The site on this target, a nucleotidyltransferase domain-containing protein from the FCB group, poses a problem of mixed chemistry. Its largely helical surface is rich in arginine, but glutamates and small hydrophobic patches lie among the positive charges, so a side chain that suits one neighbour may offend the next. The binder is an antibody Fv. Every structure and every judgment about binding here is computed, and none is measured.

Target sequence: MIMTTNDRILDMVDKLGDVPDDMQRDLARGVAILKEAGCQQVYVFGSIAEGHVRPDSDIDFAVRGCPAKLFFKLQGRLLVELRRSADLIDLDADPDLAAFLEREAAMIHVD

Starting Fv: VH: QVQLVESGGGLVKPGGSLRLSCAASGFTISDYLMTWIRQAPGQGLEWVSYINAFDGETYYADSVKGRFTISRDNAKNSLFLQMNSLRVEDTAVYYCARYDKDTDTYVWGQGTTVTVSS VL: DIQMTQSPSSLSASVGDRVTITCRASQSIINFLNWYQQKPGKAPKLLIYAASSLQSGVPSRFSGSGSGTDFTLTISSLQPEDFATYYCQQSLSLKPITFGQGTRLEIK

The predicted pose of the binder on its target:
């Protein structure tokens, strides 16, 4: 809780290099949306986590502890309020995927 | 060319109702996140509610949840705030604002005054 | 909610003075920070967005700086028309957006 969401995002952006400005804004916005809804942990995976950021890359978010009744609303908020395409997965609902991503070190904790 | 004009403010007794309108011109209202922001006399600015672009999902400040309803009429290109069970602390100038996600900024109307008093 | 704290709450200054107003966010907002000027009976007028970007039509004597949690609005040479109340506003969280309590700038 003392380490802020944006400290983690800034650290990730610095390590990756060449993150487009609008992607940095959308990363911060997406995490804020998910935290406001009460998601306990927020991660990114996919091309960002693999270090393969392209100018047109999507943002792949993963969450734990997200209120289940809000999940569709959160997908809608990401779709409408972000400039980039974004996906959202619930790690609590897909434990095999969660275990795979953790085992492969294939997601970055961003909150 | 982008313009927002609020109307419908007035004097109302506690427990009463009032409907605010915001006529938009120069853009299509359903393409944007639309917001109500208020300012009590001598006080700062407080977010009240927004209705999201396209899907029209609505969100409210805790202080107004259950009493206020934001809506839009795309045919009239207008935003509304239905205010029920009004309290003295709802006394404020109410601003309609359009959110621009490219700059994270707002375009403001000139406001309409609501006074809730016995 | 992201709380915004402005300092000072009020300020007296003379025409020609350099004026600095600060704003602190309760958590990092990167550069999601807007500055507004408001005169009595008028809607807020945008001055600065994205912490440091000057809005079109705003005089160059206004500038913004900062990132993260600490932000500054500077008026390099105060003019008579600059006496107003100034607000910072974060837009990282849209539910809710939040404002500083305001800084009233008065003529000395």
């Amino acid at each position: 809780m003392i380490m802020t969401t944006n400290d983690r995002i800034l650290d990730m952006v610095d390590k990756l290099g060449d993150v487009p400005d609008d992607m940095q804004r959308d990363l911060a916005r997406g995490v804020a949306i998910l935290k406001e809804a009460g998601c306990q942990q927020v991660y990114v995976f996919g091309s960002i986590a693999e270090g393969h950021v392209r100018p047109d890359s999507d943002i792949d978010f993963a969450v734990r502890g997200c209120p289940a009744k809000l999940f569709f609303k959160l997908q809608g908020r990401l779709l409408v309020e972000l400039r980039r395409s974004a996906d959202l997965i619930d790690l609590d609902a897909d434990p095999d995927l969660a275990a795979f991503l953790e085992r492969e070190a294939a997601m970055i904790h961003v909150d | 060319q982008v313009q927002l004009v609020e109307s419908g403010g007035g004097l109302v007794k506690p427990g009463g109702s009032l409907r605010l309108s915001c006529a938009a011109s120069g853009f299509t209202i359903s393409d944007y996140l639309m917001t109500w922001i208020r300012q009590a006399p001598g006080q700062g600015l407080e977010w009240v509610s927004y209705i999201n672009a396209f899907d029209g999902e609505t969100y409210y400040a805790d202080s107004v949840k259950g009493r206020f309803t934001i809506s839009r009429d795309n045919a009239k290109n207008s935003l509304f705030l239905q205010m029920n069970s009004l309290r003295v602390e709802d006394t404020a100038v109410y601003y309609c604002a359009r959110y621009d996600k490219d700059t994270d900024t707002y375009v403001w109307g000139q406001g309409t005054t609501v006074t809730v008093s016995s | 909610d992201i709380q915004m704290t402005q300092s000072p709450s009020s300020l007296s200054a003379s025409v020609g003075d350099r004026v600095t107003i600060t704003c602190r966010a309760s958590q990092s907002i990167i550069n999601f920070l807007n500055w507004y000027q408001q005169k009595p009976g008028k809607a807020p007028k945008l001055l600065i967005y994205a912490a440091s970007s000057l809005q079109s039509g705003v005089p160059s004597r206004f500038s913004g700086s900062g990132s993260g949690t600490d932000f500054t609005l500077t008026i390099s040479s105060l003019q008579p028309e600059d006496f107003a109340t100034y607000y910072c506003q974060q837009s990282l969280s849209l539910k809710p957006i939040t404002f500083g309590q305001g800084t009233r700038l008065e003529i000395k």

Numbering runs sequentially along each chain and follows no antibody scheme. Binder residues are marked heavy or light, and unmarked residues are the target's. The starting Fv serves as the current lead until a design displaces it.

## Design 1: heavy 104

Heavy D104Y replaces a CDR-H3 aspartate that forms salt bridges with R25 and R29. In silico, this looks like a severe downgrade, and the lead is unchanged. The complex cannot be placed with confidence, so there are no new contacts to read. Most likely the arginines need a compact counter-charge, which a neutral ring cannot supply.

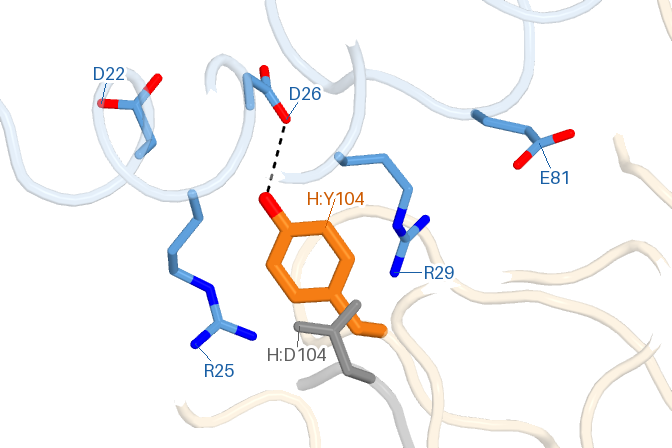
Heavy D104Y near R25 and R29, with the old side chain gray, the new one orange and target residues blue. The close-ups each come from a single predicted structure, whose polar contacts are dashed; the text goes by what most predictions agree on, which may be fewer bonds.

## Design 2: light 93

Light S93E changes a CDR-L3 serine that hydrogen bonds to E36. With it in place, the binder is predicted to match the current lead, and the substitution is not kept. The glutamate gives up E36 and only grazes R29. Elsewhere heavy Y99 gains a hydrogen bond to R25, while light S28 loosens against N6. The serine's bond appears dispensable, or at least easily offset.

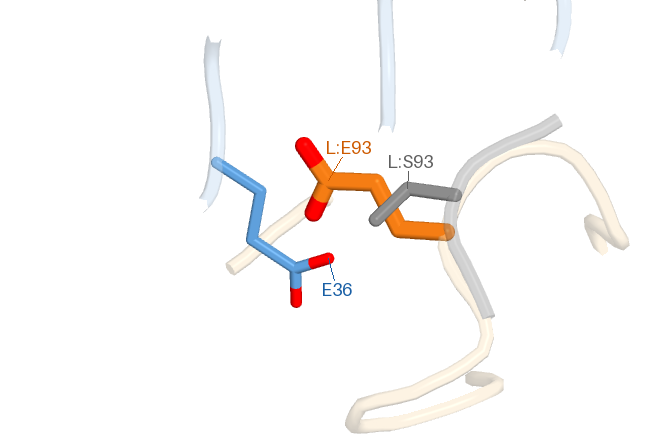
Light S93E with target E36.

## Design 3: light 95

Light K95I replaces a CDR-L3 lysine that only brushes E36 and R77. If tested, it should come out ahead, and it becomes the current lead. The isoleucine rests against R77. Heavy L33 and heavy A53 also settle onto V80, and heavy N52 hydrogen bonds to the G76 backbone. Removing a positive charge beside R77 probably lets this helix sit closer.

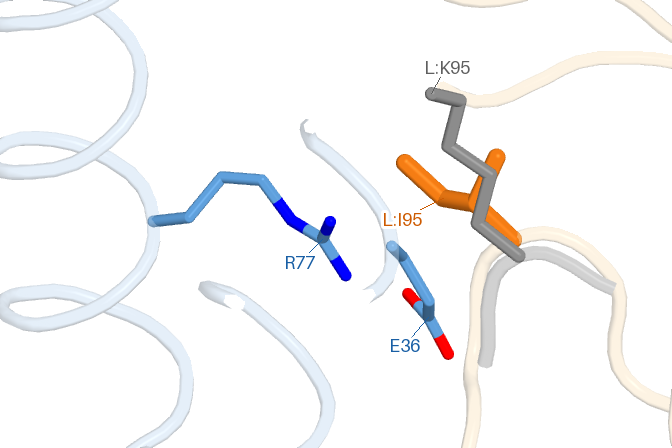
Light K95I with target E36 and R77.

## Design 4: heavy 105, light 94 and 95

This design combines heavy T105S, light L94Y and light I95T. Heavy T105 has no steady contact, light L94 lies against R29 and E81, and light I95 against R77. Engagement will likely be impaired, so none is kept.

The tyrosine hydrogen bonds to R29 and E81, the threonine reaches E36, and the serine stays clear of the target. However, heavy L33 loses V80 and E81, and heavy Y50 loses its bond to E81. The larger ring may crowd the heavy chain away, though the substitutions cannot be separated here.

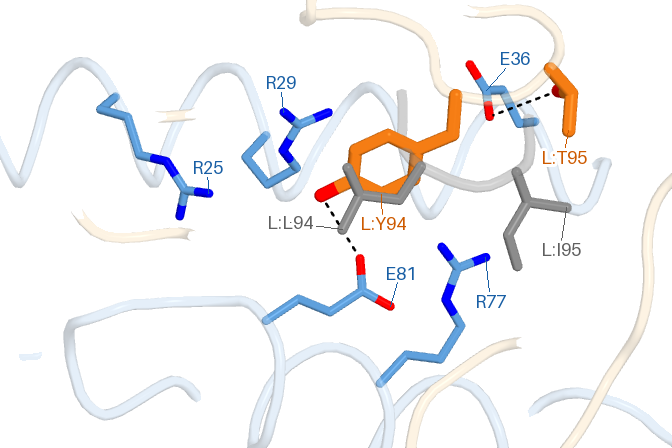
Light L94Y and I95T among R29, E36, R77 and E81.

## Design 5: heavy 99, light 32

Heavy Y99F removes a hydroxyl that bonds to R25 and R29, while light F32Y adds one to a ring lying against R25 and A28. The mutant looks like a step backward in the model and is set aside. Light Y32 bonds to the R25 backbone, but heavy F99 keeps only glancing contacts, and heavy K101 and heavy D104 lose polar links to R83. The missing hydroxyl may have steadied CDR-H3, although either change could contribute.

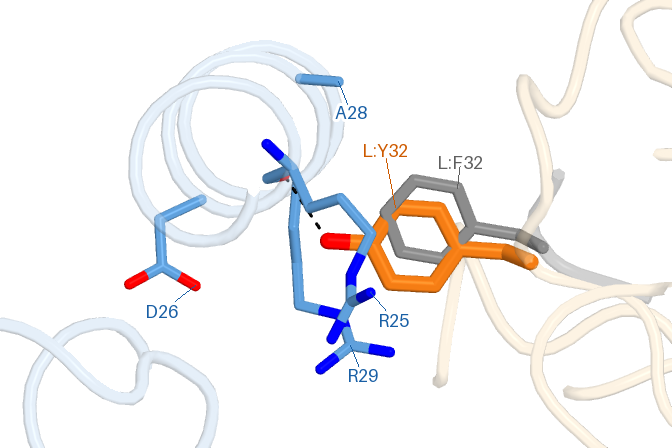
Light F32Y near R25, A28 and R29.

## Design 6: heavy 101 and 104, light 93

Heavy K101Y, heavy D104W and light S93R come together. The lysine engages R25, L82 and R83, the aspartate pairs with R25, R29 and R83, and the serine bonds to E36. The set is likely to be highly detrimental to binding and is dropped. No reliable arrangement of the complex emerges. Losing the aspartate could suffice, given design 1, so we learn little about the other two positions.

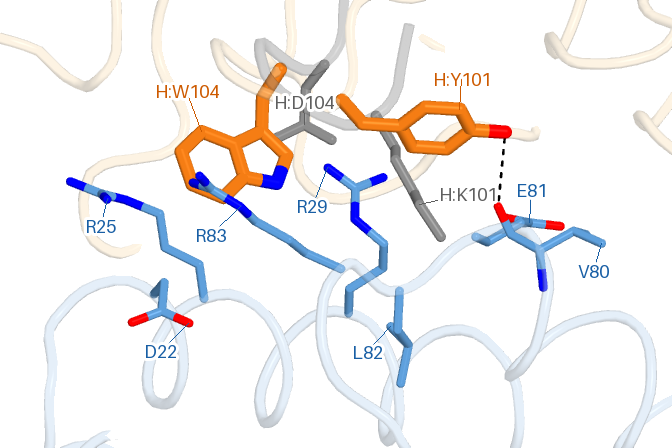
Heavy K101Y and D104W near R25, R29, L82 and R83.

## Design 7: heavy 57 and 104, light 95

Here heavy E57D shortens the salt-bridge partner of K73, heavy D104S changes the partner of R25, R29 and R83, and light I95F enlarges a side chain touching R77. Computationally this is a major downgrade, and the lead stands. Again the binding mode is unresolved. Serine is small, so bulk is probably not the whole trouble at heavy 104. Loss of the carboxylate is the common thread, although the accompanying substitutions cloud this case.

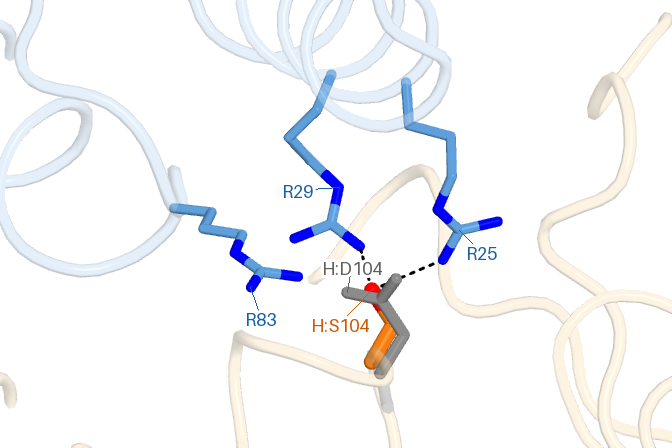
Heavy D104S with R25, R29 and R83.

## Design 8: heavy 59 and 99, light 28

The substitutions are heavy Y59T, heavy Y99R and light S28T, at residues that respectively lie against R77, bond to R25 and R29, and contact N6. The resulting binder is predicted to underperform the current lead by a wide margin and goes no further.

Light T28 preserves the N6 contacts, but heavy T59 no longer reaches R77. Heavy R99 bonds to the E81 backbone while bringing positive charge close to R29, and heavy L33 and heavy Y50 lose E81. Repulsion and lost packing plausibly both contribute.

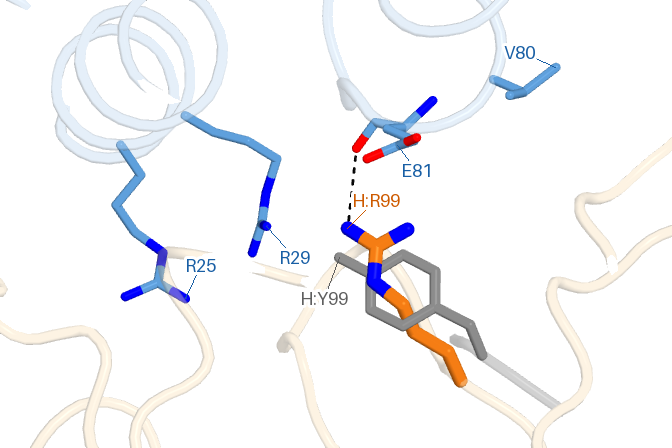
Heavy Y99R among R25, R29, V80 and E81.

## Design 9: heavy 33 and 55, light 91

Heavy L33G removes a side chain touching V80 and E81, heavy D55S changes one skimming G76, and light S91D alters a residue whose backbone bonds to R29. This design should come out behind the current lead, which stays. Light D91 keeps the backbone bond but gains no salt bridge. Neither new heavy residue holds the target, and the contacts of heavy N52 with G76 and heavy Y59 with R77 disappear. Weaker support along that helix is a reasonable explanation.

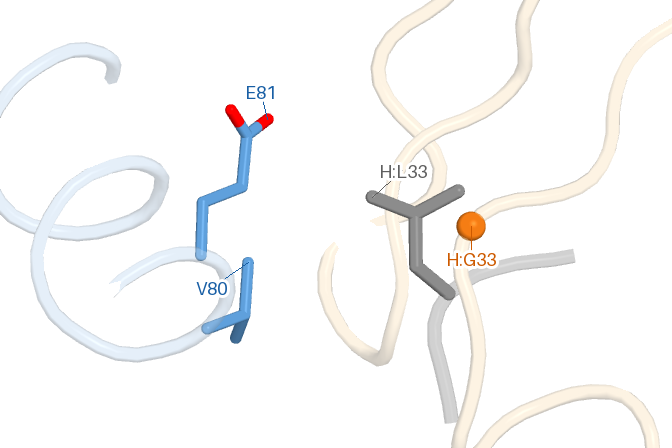
Heavy L33G with V80 and E81.

## Design 10: light 91 and 95

Light S91V and light I95T change the residue whose backbone bonds to R29 and the one resting on R77. Engagement will likely be enhanced, and both pass into the new lead. The valine retains the backbone bond, while the threonine keeps the R77 packing and adds hydrogen bonds to E36 and R77. Those bonds are a tempting explanation, but this design alone cannot apportion the credit.

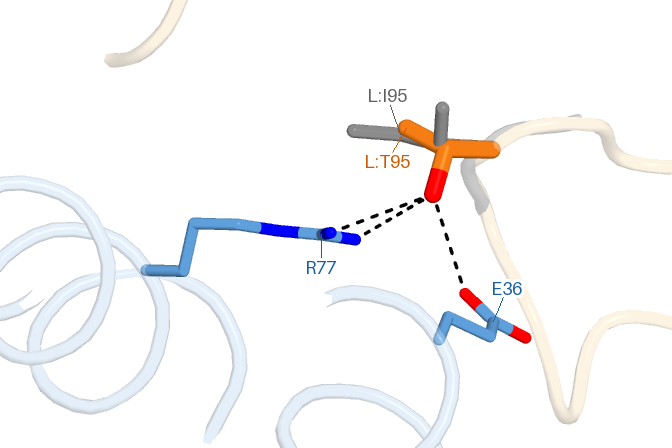
Light I95T with E36 and R77.

## Design 11: light 31

Light N31D puts a charge on a CDR-L1 residue with no steady target contact. The prediction is a step backward, so the lead keeps its asparagine. The aspartate forms a salt bridge with R25, but heavy Y99 and heavy K101 lose their bonds to that arginine, and heavy K101 eases off R83. In this background, the new bridge may redirect R25 without repaying the cost.

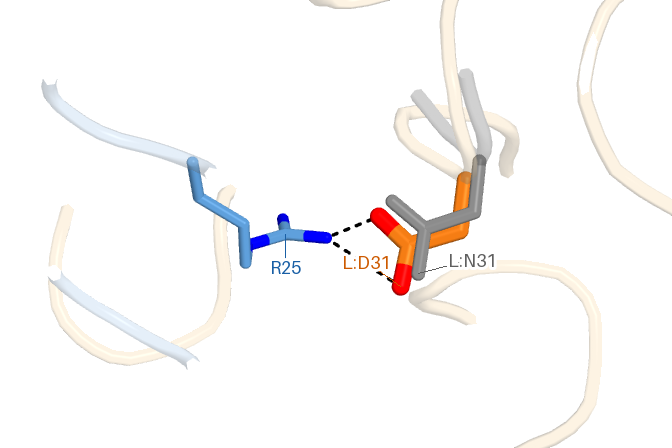
Light N31D with R25.

## Design 12: heavy 57 and 99

Heavy E57Q neutralizes a residue lying against K73, and heavy Y99V shortens the partner of R25 and R29. The pair is likely to be very detrimental to binding and is discarded. The glutamine still touches K73, but the valine makes no lasting contact. Heavy A53 loses V80, and heavy K101 loses R83. The tyrosine's lost reach is the likelier cause, though the missing charge may matter too.

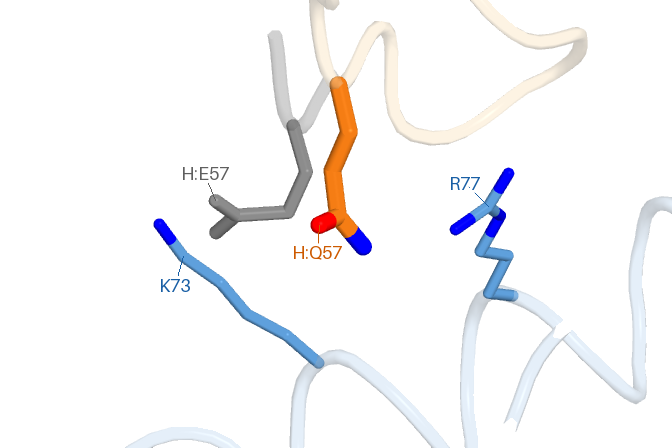
Heavy E57Q with K73 and R77.

## Design 13: light 95

Light T95I reverts the threonine that bonds to E36 and R77, leaving light V91 in place. In silico it looks like a wash, and the threonine stays. Isoleucine touches R77 without hydrogen bonding, while heavy Y50 and heavy Y59 lose their hold on that arginine.

Either branched residue therefore seems adequate, which points to light S91V as the main source of the gain in design 10. The valine's target contacts do not explain why.

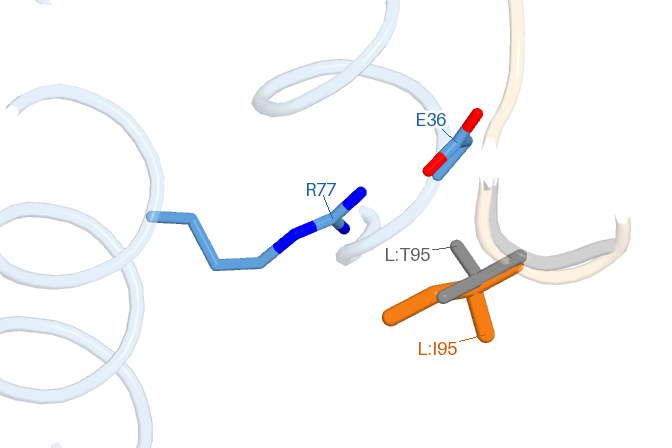
Light T95I with E36 and R77.

## Design 14: heavy 99, light 95

Heavy Y99M replaces the tyrosine bonded to R25 and R29, and light T95S trims the threonine engaging E36 and R77. With both in place, the binder is expected to fall far short of the current lead, and neither is kept. Methionine merely skims R29, while serine keeps E36 but releases R77. Every replacement of heavy Y99 has accompanied a predicted loss, suggesting that its long-reaching hydroxyl matters, though none was made alone.

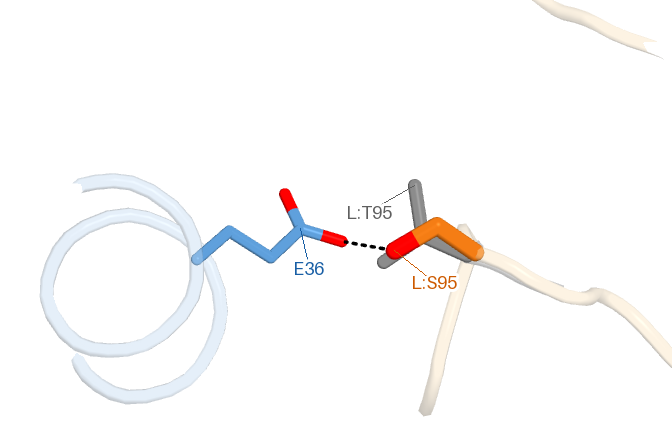
Light T95S with E36, the old binder laid onto the new pose.

## Design 15: heavy 53, light 30 and 31

This design brings heavy A53P, light I30V and light N31D. The alanine touches V80, the isoleucine touches N6, and the asparagine has no steady partner. It should come out ahead, and all three enter the current lead.

Proline keeps the V80 contact, neighbouring heavy F54 now meets L79, and light L92 closes onto R29. The valine leaves N6 and just brushes A28. Light D31 again bridges to R25 as heavy Y99 and heavy K101 lose it, so that exchange is not prohibitive in itself. Since light N31D alone was unfavorable, the gain probably needs one or both companions, perhaps through proline shaping CDR-H2.

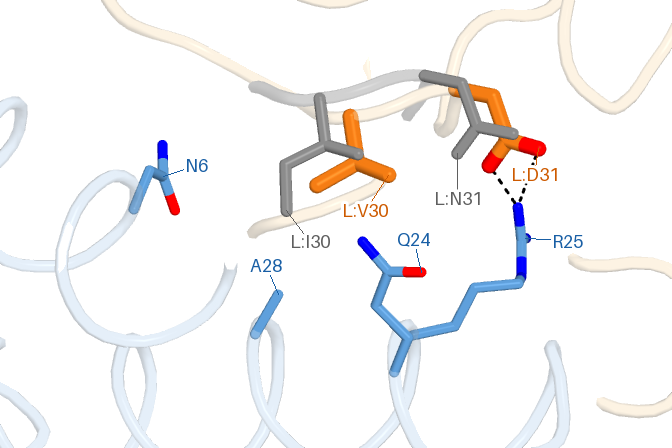
Light I30V and N31D near N6, R25 and A28.

## Design 16: heavy 55

Heavy D55V replaces a CDR-H2 aspartate that only grazes F72, K73 and G76. Engagement will likely be impaired, so the aspartate remains. Valine finds no steady partner, and although heavy K101 gains a bond to the V80 backbone, heavy N52 loses its bond to G76. That also happened in the design carrying heavy D55S, so the aspartate may help hold the loop's shape.

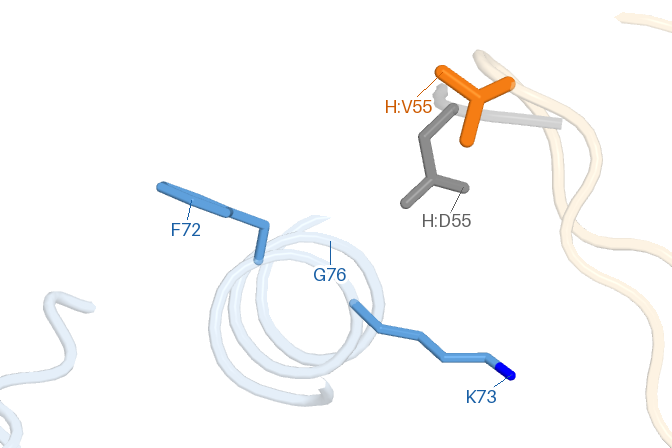
Heavy D55V near F72, K73 and G76.

## Design 17: light 32, 50 and 94

Light F32Q, A50S and L94D change, respectively, a ring against R25 and R29, an alanine skimming R25, and a leucine against R29 and E81. The modelled mutant looks like a step backward and is not retained.

The glutamine makes only faint contacts, and the serine none that last. The aspartate bridges to R29 and R77 but sits close to E36 and E81, while light D31, L92 and T95 lose polar links to the arginines. Repulsion and lost packing probably outweigh the new bridges.

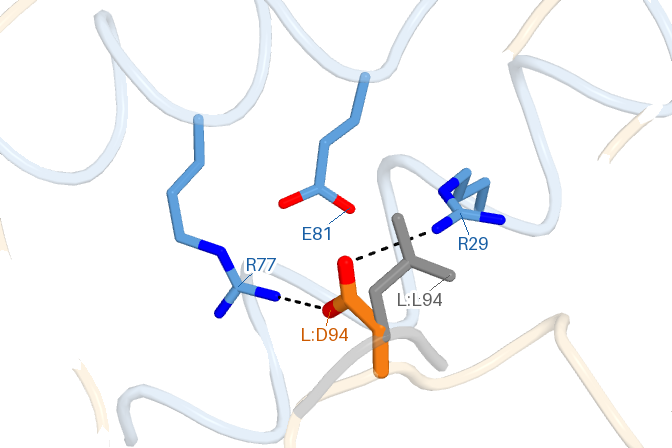
Light L94D among R29, R77 and E81.

## Design 18: heavy 55, light 31

Heavy D55P changes the aspartate near F72, K73 and G76, and light D31G removes the one paired with R25. Together they are likely detrimental to binding, and the lead holds. Neither new residue contacts the target steadily. Heavy N52 again loses G76, and heavy E57 loosens against K73. This fits a structural role for heavy D55, though the missing salt bridge may share the blame.

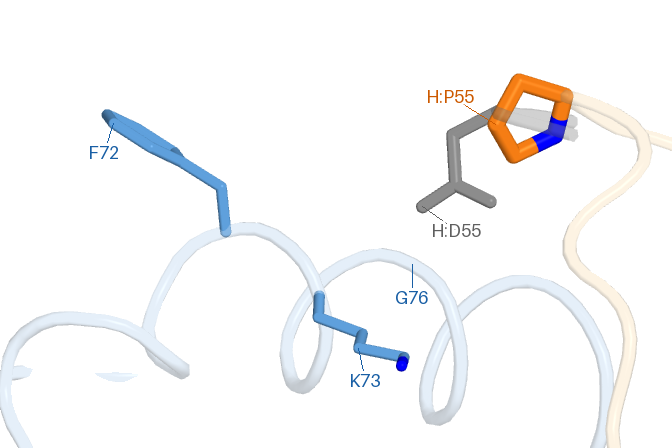
Heavy D55P near F72, K73 and G76.

## What the target wants

The best Fv is design 15, which differs from the start by heavy A53P and light I30V, N31D, S91V and K95T. Its interface is confidently modelled, and it is predicted to bind far better than the starting Fv.

Final Fv: VH: QVQLVESGGGLVKPGGSLRLSCAASGFTISDYLMTWIRQAPGQGLEWVSYINPFDGETYYADSVKGRFTISRDNAKNSLFLQMNSLRVEDTAVYYCARYDKDTDTYVWGQGTTVTVSS VL: DIQMTQSPSSLSASVGDRVTITCRASQSIVDFLNWYQQKPGKAPKLLIYAASSLQSGVPSRFSGSGSGTDFTLTISSLQPEDFATYYCQQVLSLTPITFGQGTRLEIK

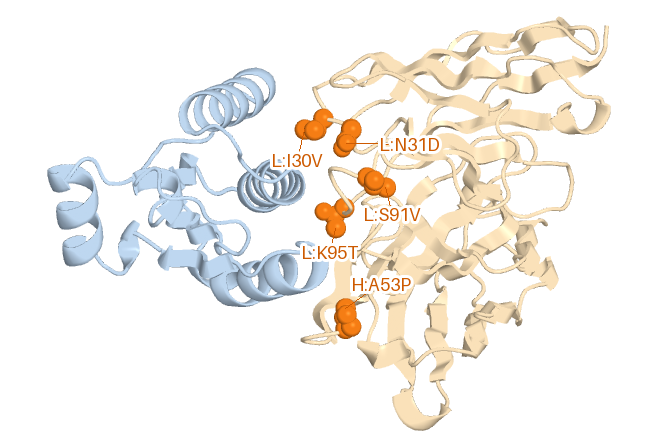
The whole final complex, with the target pale blue, the binder pale orange and side chains that differ from the start as orange spheres.

Above all, the predictions favor an aspartate at heavy 104 to pair with R25, R29 and R83, and a tyrosine at heavy 99 to reach R29. Light F32 and light L94 supply hydrophobic surface against the arginines, while light V91 and L92 hold R29 through their backbones. Light 95 prefers a neutral, branched side chain beside R77, either threonine or isoleucine.

Along the helix from K73 to E81, the favored arrangement has heavy Y50 bonding to R77 and E81, heavy Y59 against R77, and heavy E57 paired with K73. Heavy P53 and F54 cover V80 and L79, and heavy D55 appears to support the bond from heavy N52 to G76.

The predictions argue against removing the charge at heavy 104, placing positive charge beside R29 or R77, and putting a bulky or acidic residue at light 94, although several of these cautions rest on combined substitutions. Extra salt bridges and hydrogen bonds deserve no automatic credit, since on this crowded surface they often come at the expense of an existing contact.